# Substitutions in a nanobody against holo-[acyl-carrier-protein] synthase

The target, holo-[acyl-carrier-protein] synthase from Bacillota: MNILDIGIDIVEIGRIKNALDSNGNFLKKLFTDKEIELFRSKGYAPQTIAGNFVAKEAISKSLGLGIRGYDFKDIEILRDKLGKPIVKTHNNLEKICESYNVLEIKVSISHGKDYAIANAMTIIKDN

The starting nanobody (VHH): EVQLLESGGGEVQPGGSLRLSCAASGFTISDDALHWYRQAPGKQREWVSTILTDGTTFYASSVKGRFTISRDNAKNTLYLQMSSLRAEDTAVYYCAKVPKYRSGSSNRFYWGQGTLVTVKP

Here is the predicted structure of the unmutated complex.
């Protein structure tokens, strides 16, 4: 069992708020229906949306340069009962992760007043 | 050459305090976001804390309120002040940096050698 890669990314929450305000398709272009329902359940707080956005960026980096040909929506980030991020892969990304023996993608998300940060790790099985 | 050297680990009783240091060379620490990670025996490395170039700080939920990340730019040194330590904080602690630009590979993570923190049961 190895770490394929680790990714970290940071985004200004104000950038996300501006995108929400100026683009009526922003959520549907980048997020799954389940993620949008998560956002609705939290009042569409820009912090929550920025957290999921930056988590996808960090996860993309943790997949490294070898895993390509997937969409931003193919990464889905929900929460478990304790509020911990849960990563699911869909469509082409799911198939690619199987072929690379990806066991798990872990992510942690934090946000403050002006920024959201995410750290991600992709874990693979040797062989 | 970028190098990171952690120190300050040791044994401590539950509820105790330690301060970890990370001496940096080959770059100016105020120019980059800096991170602490930890790895408990038999577990994966996990993120602990981050300080941004503007001084903004972030913490994993498991350490928030107990740990404080800081830096001394004159000494080119990153710190982690740990208090109210618990058995689950036992781990090797690593400082890390990532270059500013995003080329899509974390192969440019720079890690220190780690310093062991042991909180007695």
């Amino acid at each position: 069992m190895n770490i394929l890669d680790i990714g970290i990314d940071i985004v200004e929450i104000g950038r996300i708020k501006n995108a929400l305000d100026s683009n009526g398709n922003f959520l549907k272009k980048l997020f799954t229906d389940k993620e949008i329902e998560l956002f609705r359940s939290k009042g569409y707080a820009p912090q929550t949306i920025a957290g999921n956005f930056v988590a996808k960026e960090a996860i993309s980096k943790s997949l490294g340069l070898g895993i390509r040909g997937y969409d931003f929506k193919d990464i889905e980030i929900l929460r478990d009962k304790l509020g911990k991020p849960i990563v699911k892969t869909h469509n082409n990304l799911e198939k690619i992760c199987e072929s690379y023996n990806v066991l798990e993608i872990k992510v942690s998300i934090s946000h403050g007043k002006d920024y959201a940060i995410a750290n991600a790790m992709t874990i693979i099985k040797d062989n | 050459e970028v190098q990171l050297l952690e120190s300050g680990g040791g044994e401590v009783q539950p509820g105790g305090s330690l301060r970890l240091s990370c001496a940096a060379s080959g770059f100016t620490i105020s120019d980059d976001a800096l991170h602490w990670y930890r790895q408990a025996p038999g577990k994966q490395r996990e993120w602990v804390s981050t300080i941004l170039t503007d001084g903004t700080t972030f913490y994993a939920s498991s350490v928030k309120g107990r740990f404080t990340i800081s830096r001394d730019n004159a000494k080119n040194t990153l710190y982690l002040q740990m208090s109210s330590l618990r058995a689950e904080d036992t781990a090797v602690y690593y400082c890390a940096k990532v270059p500013k630009y995003r080329s899509g590979s974390s192969n440019r993570f720079y890690w220190g050698q780690g310093t062991l923190v042991t909180v007695k049961p």

The site lay mostly on the target's β-strands, where Ile6, Ile8, Ile10, Tyr115 and Ile117 formed a largely hydrophobic surface alongside polar Ser110, His111 and Asn119. A nearby helix supplied Lys61. Numbering is sequential along each chain and follows no antibody scheme.

Nothing here was measured: structures and outcomes alike were computed. Each trial was built on, and compared with, the best design so far, called the reference.

## Trial 1: p.Tyr101Arg

Tyr101, in the binder's CDR3, had no stable contact with the target. Arginine ranked far better and was carried forward. It made no stable contact either, so the contacts left the gain unexplained.

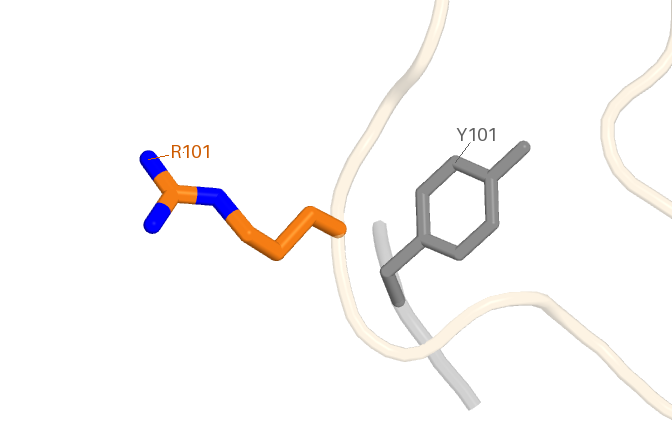
The p.Tyr101Arg substitution, with the old side chain gray and the new one orange; target residues, blue in close-ups, are too distant to appear. Only one of the repeated predictions is pictured each time, with dashes for its possible hydrogen bonds; the text follows the consensus of the predictions, so the two can differ.

## Trial 2: p.Phe58Leu

Phe58 in CDR2 lay against the target's Ser110, His111, Tyr115 and Ile117. The substitution was a predicted loss. Leucine reached only Tyr115 and Ile117, although binder Trp47 and the Tyr59 backbone picked up target Ser110. In this background, those additions perhaps failed to make up for the ring.

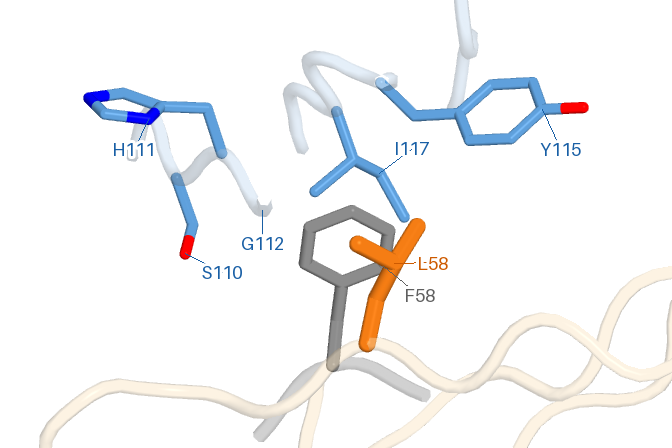
The p.Phe58Leu substitution beside target Ser110, His111, Tyr115 and Ile117.

## Trial 3: p.Leu52Asn and p.Thr56Asn

In CDR2, Leu52 touched target Ile10 and Tyr115, and Thr56 also touched Tyr115. The pair ranked far worse. Asn56 kept its contact, but Asn52 held only Ile10, and binder Phe58 lost target His111. A polar amide probably suited this hydrophobic patch less than leucine, though neither substitution was tested alone.

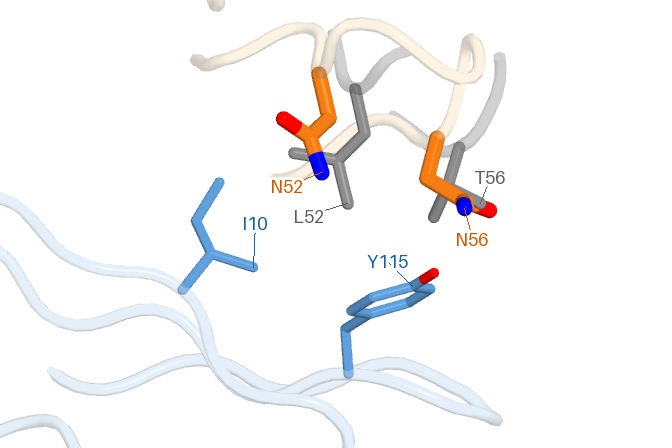
The p.Leu52Asn and p.Thr56Asn substitutions with target Ile10 and Tyr115.

## Trial 4: p.Phe58Leu and p.Gly104Ala

Phe58 covered the target patch around Ser110 and Tyr115, while Gly104 in CDR3 had no lasting partner. This variant was far inferior by the score. It could not be placed reliably on the target. Since leucine alone had cost less, alanine probably added to the loss, perhaps by restricting the loop's backbone.

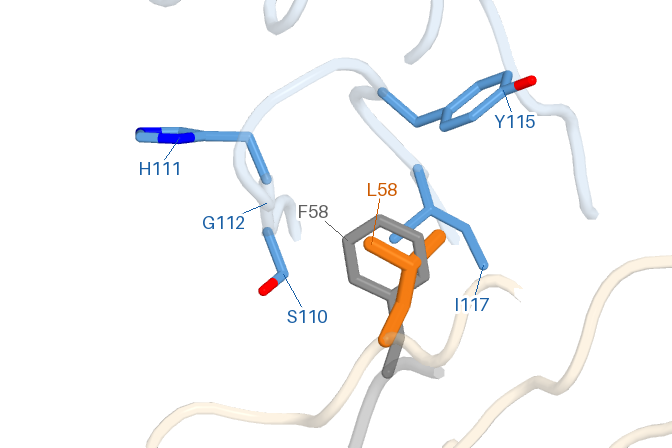
The p.Phe58Leu substitution near target Ser110, His111, Tyr115 and Ile117.

## Trial 5: p.Phe109Arg

The CDR3 residue Phe109 rested on target Ile6 and Ile8. Arginine brought a large predicted loss, with no dependable binding orientation. A flexible, charged side chain was presumably a poor substitute for a phenyl ring against the isoleucines.

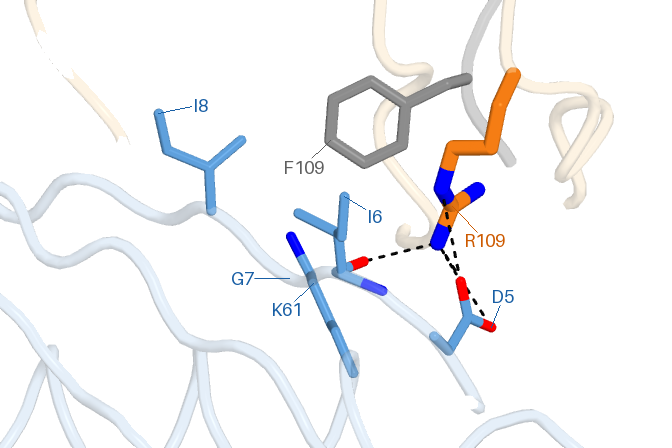
The p.Phe109Arg substitution with target Asp5, Ile6, Ile8 and Lys61.

## Trial 6: p.Phe109Trp

Here the same phenyl ring on target Ile6 and Ile8 became an indole. The variant ranked far worse. Yet Trp109 kept both contacts and hydrogen-bonded to the Ile6 backbone, so the contacts did not explain the result. Together with trial 5, it suggested that phenylalanine's size and shape mattered as well as its hydrophobicity.

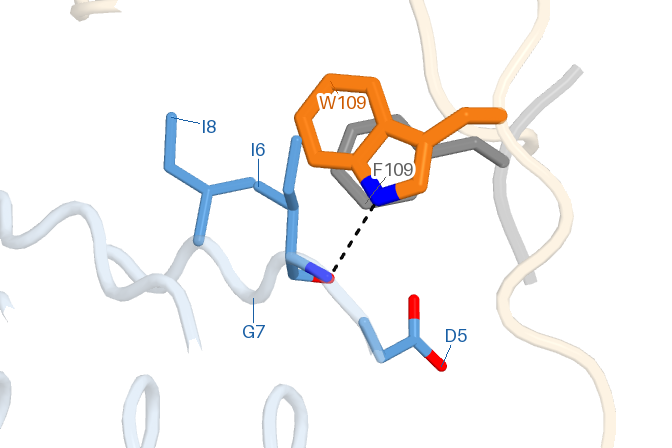
The p.Phe109Trp substitution beside target Asp5 through Ile8.

## Trial 7: p.Asp54Thr and p.Arg102Lys

Asp54 in CDR2 leaned on target Tyr115 and hydrogen-bonded to it; Arg102 in CDR3 had no stable contact in the reference. Together the substitutions ranked worse. Thr54 only grazed Tyr115, and Lys102 found no partner. Losing the carboxylate, a good acceptor for a tyrosine hydroxyl, was a plausible cause, but it was not isolated.

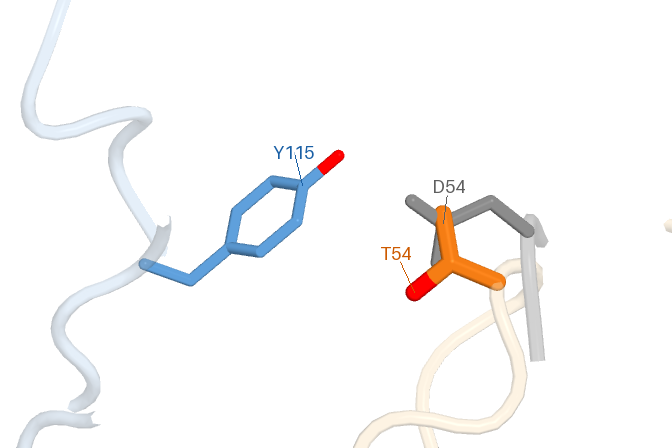
The p.Asp54Thr substitution next to target Tyr115.

## Trial 8: p.Asp54Gly and p.Gly104Val

Binder Asp54 held its hydrogen bond to target Tyr115, whereas Gly104 touched nothing consistently. A large predicted loss followed their replacement. Gly54 lost Tyr115, Val104 brushed target Asp5 and Lys61, and the nanobody shifted, with its Phe109 leaving target Ile8. The missing bond, a more constrained CDR3, or both could have been responsible.

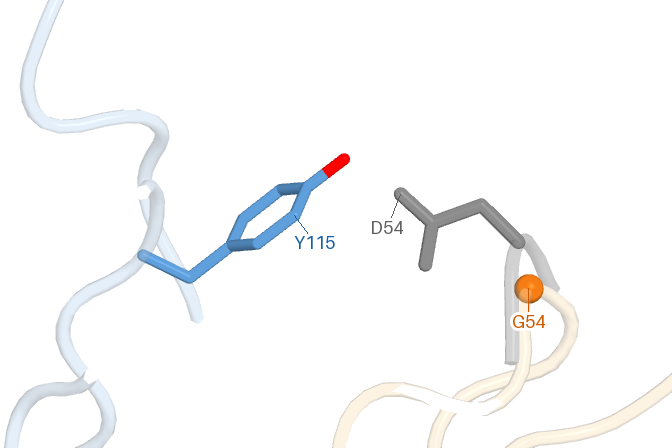
The p.Asp54Gly substitution with target Tyr115.

## Trial 9: p.Val98Tyr

Val98, early in CDR3, made glancing contact with target Ile8. Tyrosine was inferior by the score. It lay against target Lys61 instead, possibly because the ring was too large for the space beside Ile8.

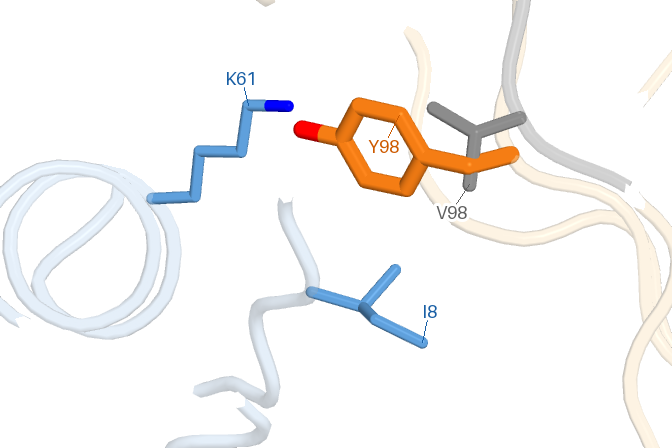
The p.Val98Tyr substitution with target Ile8 and Lys61.

## Trial 10: p.Val98Met

The same valine, just within reach of target Ile8, became a flexible methionine. This ranked worse. Like tyrosine, Met98 met target Lys61, suggesting that a compact side chain fitted here better than one extending to the helix.

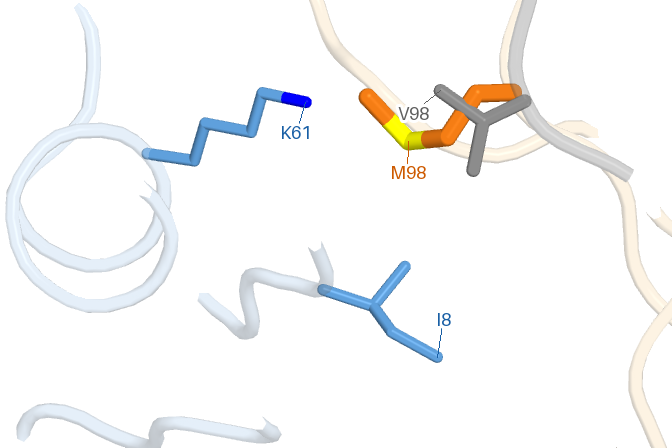
The p.Val98Met substitution near target Ile8 and Lys61.

## Trial 11: p.Leu34Met and p.Pro99Glu

Neither Leu34 in CDR1 nor Pro99 in CDR3 had a persistent target contact. The pair gave a predicted gain and entered the reference. Neither new residue engaged the target, but binder Asn107 gained a hydrogen bond to the backbone of target Ile8. Removing proline's backbone constraint may have let CDR3 settle differently, although this trial could not divide the credit.

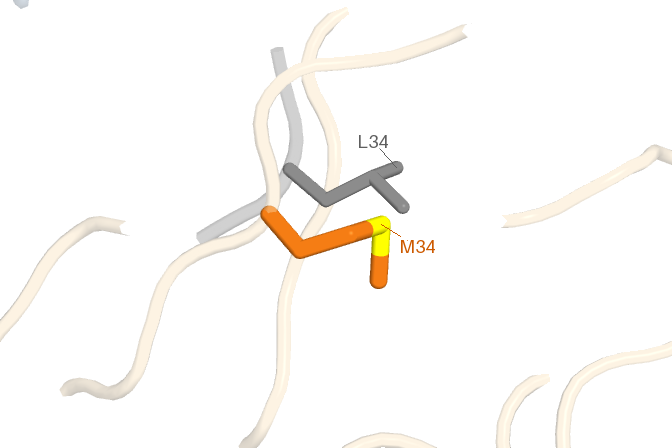
The p.Leu34Met substitution, with no target residue near enough to draw.

## Trial 12: p.Thr50Val

Thr50 in CDR2 sat against target Ile117. Swapping its hydroxyl for a methyl left the design far inferior by the score. Val50 still touched Ile117, but binder Trp47 no longer did, while binder Phe58 and Val98 gained contacts with target Gly112 and Ile8, respectively. The hydroxyl may have helped organize local packing, though the contacts hardly explained so large a loss.

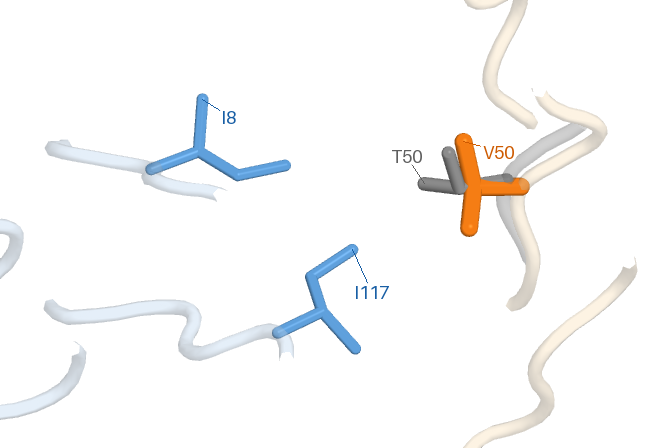
The p.Thr50Val substitution with target Ile8 and Ile117.

## Trial 13: p.Leu52Phe and p.Phe58Trp

Leu52 bridged target Ile10 and Tyr115, and Phe58 covered the adjoining patch out to Ser110. Enlarging both produced a large predicted loss, and no reliable complex emerged. Crowding of the CDR2 face was a reasonable guess, with neither substitution singled out.

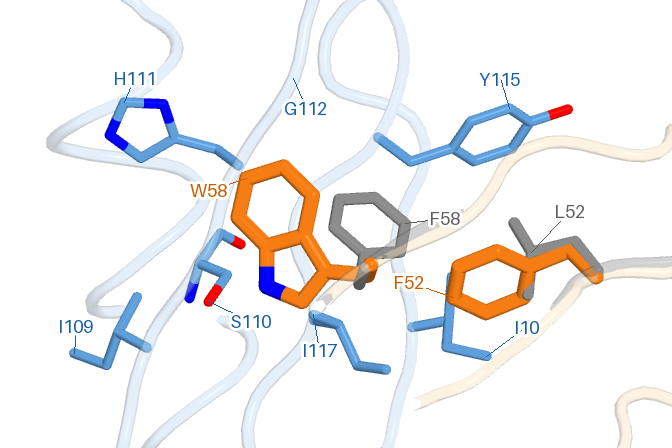
The p.Leu52Phe and p.Phe58Trp variant laid onto the reference pose, with target Ile10, Ser110, His111, Tyr115 and Ile117.

## Trial 14: p.Asn107Thr

Asn107 in CDR3 hydrogen-bonded to the target's Ile8 backbone and rested against its Lys61. Threonine ranked worse. It only skimmed target Asp5 through Ile8 and Lys61; binder Trp111 also lost target Ile6, while binder Ser106 gained target Leu65. The shorter, branched side chain probably could not reach the backbone as the amide had.

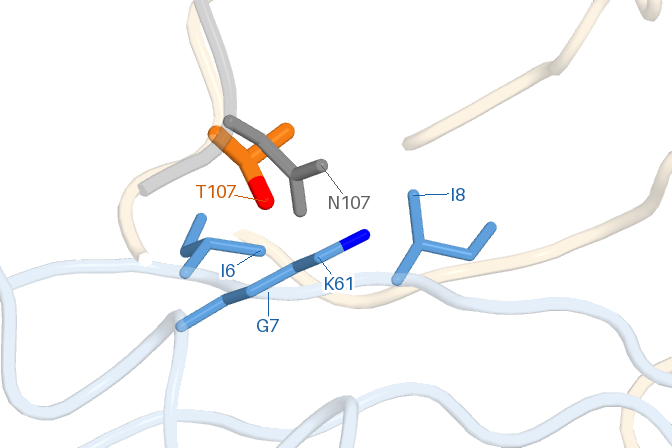
The p.Asn107Thr substitution beside target Ile6, Gly7, Ile8 and Lys61.

## Trial 15: p.Asn107Gln

The asparagine linking target Ile8 and Lys61 was lengthened by a methylene. The ranking was essentially unchanged, and the reference kept Asn107. Glutamine preserved the backbone hydrogen bond and the Lys61 contact, and also lay against Ile8. The amide apparently mattered more than its exact reach.

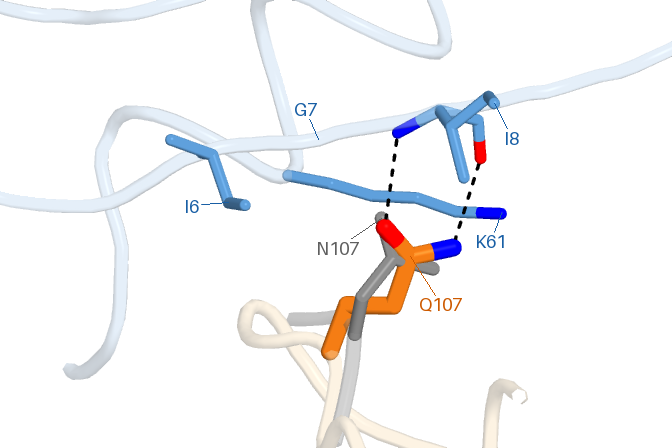
The p.Asn107Gln substitution with target Ile6, Gly7, Ile8 and Lys61.

## Trial 16: p.Phe58Leu and p.Glu99Pro

Phe58 still touched target Ser110, His111, Tyr115 and Ile117, while Glu99 had no regular partner. The combination ranked far worse. Leu58 retained only Ile117, and binder Tyr37 lost target Ile6. New hydrogen bonds, from binder Gln44 to target Lys106 and from the binder's Tyr59 backbone to target Ser110, did not compensate. Restoring proline may have altered how the nanobody sat, but position 58 changed too.

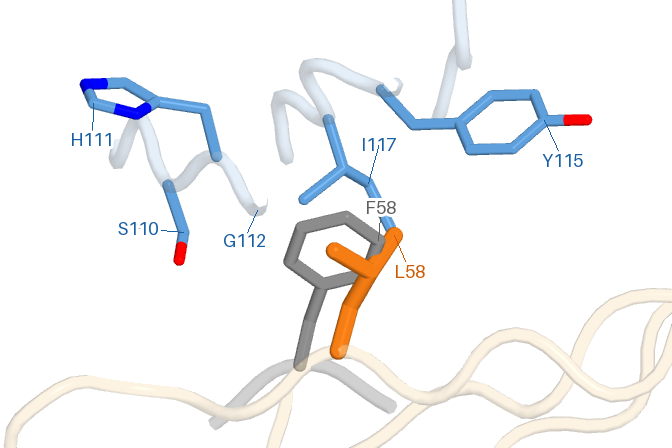
The p.Phe58Leu substitution among target Ser110, His111, Tyr115 and Ile117.

## Trial 17: p.Thr50Trp

Small Thr50, against target Ile117, gave way to the largest side chain. The result was a large predicted loss. Trp50 spread over target Ile8, Asp9 and Ile117, but binder His35 lost Ile8, binder Gln44 lost target Met121, and binder Asp54 lost its bond to target Tyr115. The bulk probably disturbed established contacts across the interface.

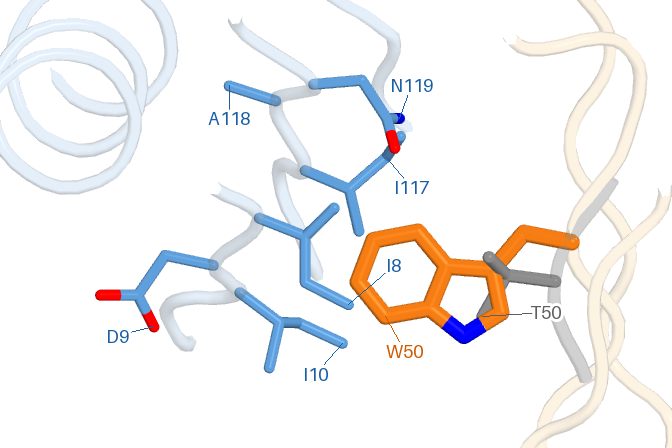
The p.Thr50Trp substitution with target Ile8, Asp9, Ile10, Ile117 and Asn119.

## Trial 18: p.Phe58Leu

Phe58, on target Ser110, His111, Tyr115 and Ile117, was replaced alone, now with binder Met34 and Glu99 present. The variant was superior by the score and became the reference. Leu58 held Tyr115 and Ile117, binder Trp47 touched Ser110, and the binder's Tyr59 backbone hydrogen-bonded to that serine. Binder Val98 also gained target Ile8, while binder Tyr37 lost target Ile6.

Local contacts resembled those of trial 2, so they did not explain the reversal. Trial 16, however, differed from this variant only in having Pro99. With Leu58 present, glutamate was therefore clearly preferred at 99, perhaps through the conformation of CDR3.

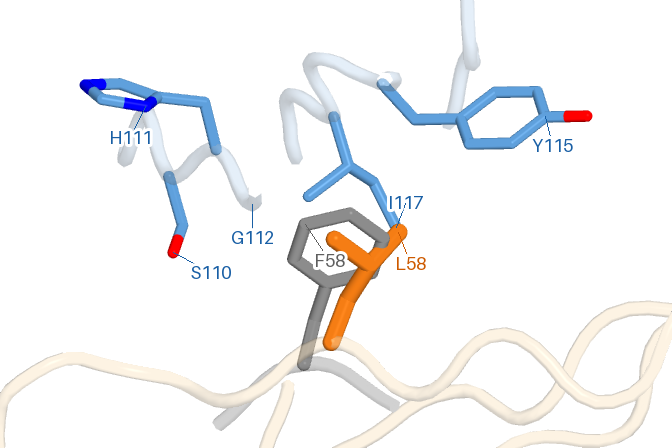
The p.Phe58Leu substitution alongside target Ser110, His111, Tyr115 and Ile117.

## The resulting design and what the target favored

The best design came from trial 18 and ranked far better than the start. It carried p.Leu34Met, p.Phe58Leu, p.Pro99Glu and p.Tyr101Arg.

Its sequence: EVQLLESGGGEVQPGGSLRLSCAASGFTISDDAMHWYRQAPGKQREWVSTILTDGTTLYASSVKGRFTISRDNAKNTLYLQMSSLRAEDTAVYYCAKVEKRRSGSSNRFYWGQGTLVTVKP

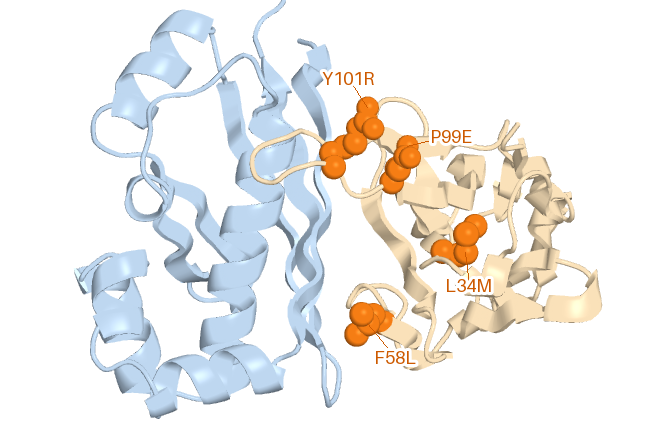
The whole final complex, target pale blue and binder pale orange, with side chains that differ from the start as orange spheres.

The predictions favored moderately sized hydrophobic side chains over the target's strands: binder Phe109 on Ile6 and Ile8, compact Val98 on Ile8, Leu52 on Ile10 and Tyr115, and Leu58 on Tyr115 and Ile117. The binder's His35 and framework Gln44, Trp47 and Trp111 extended that surface, and its Tyr37 hydrogen-bonded to target Asn119, though none of these was varied.

Among polar binder residues, they favored small, hydroxyl-bearing Thr50 and an amide at 107 for the target's Ile8 backbone. Asp54, bonded to target Tyr115, also looked worth keeping, although it, Leu52 and Gly104 were only changed in pairs. Away from direct contact, Arg101 and Glu99 were preferred, and Leu58 beat phenylalanine only alongside Met34 and Glu99.

The predictions argued against extra bulk at binder positions 50, 98 and 109, valine at 50, and arginine at 109, even where a substitution added contacts.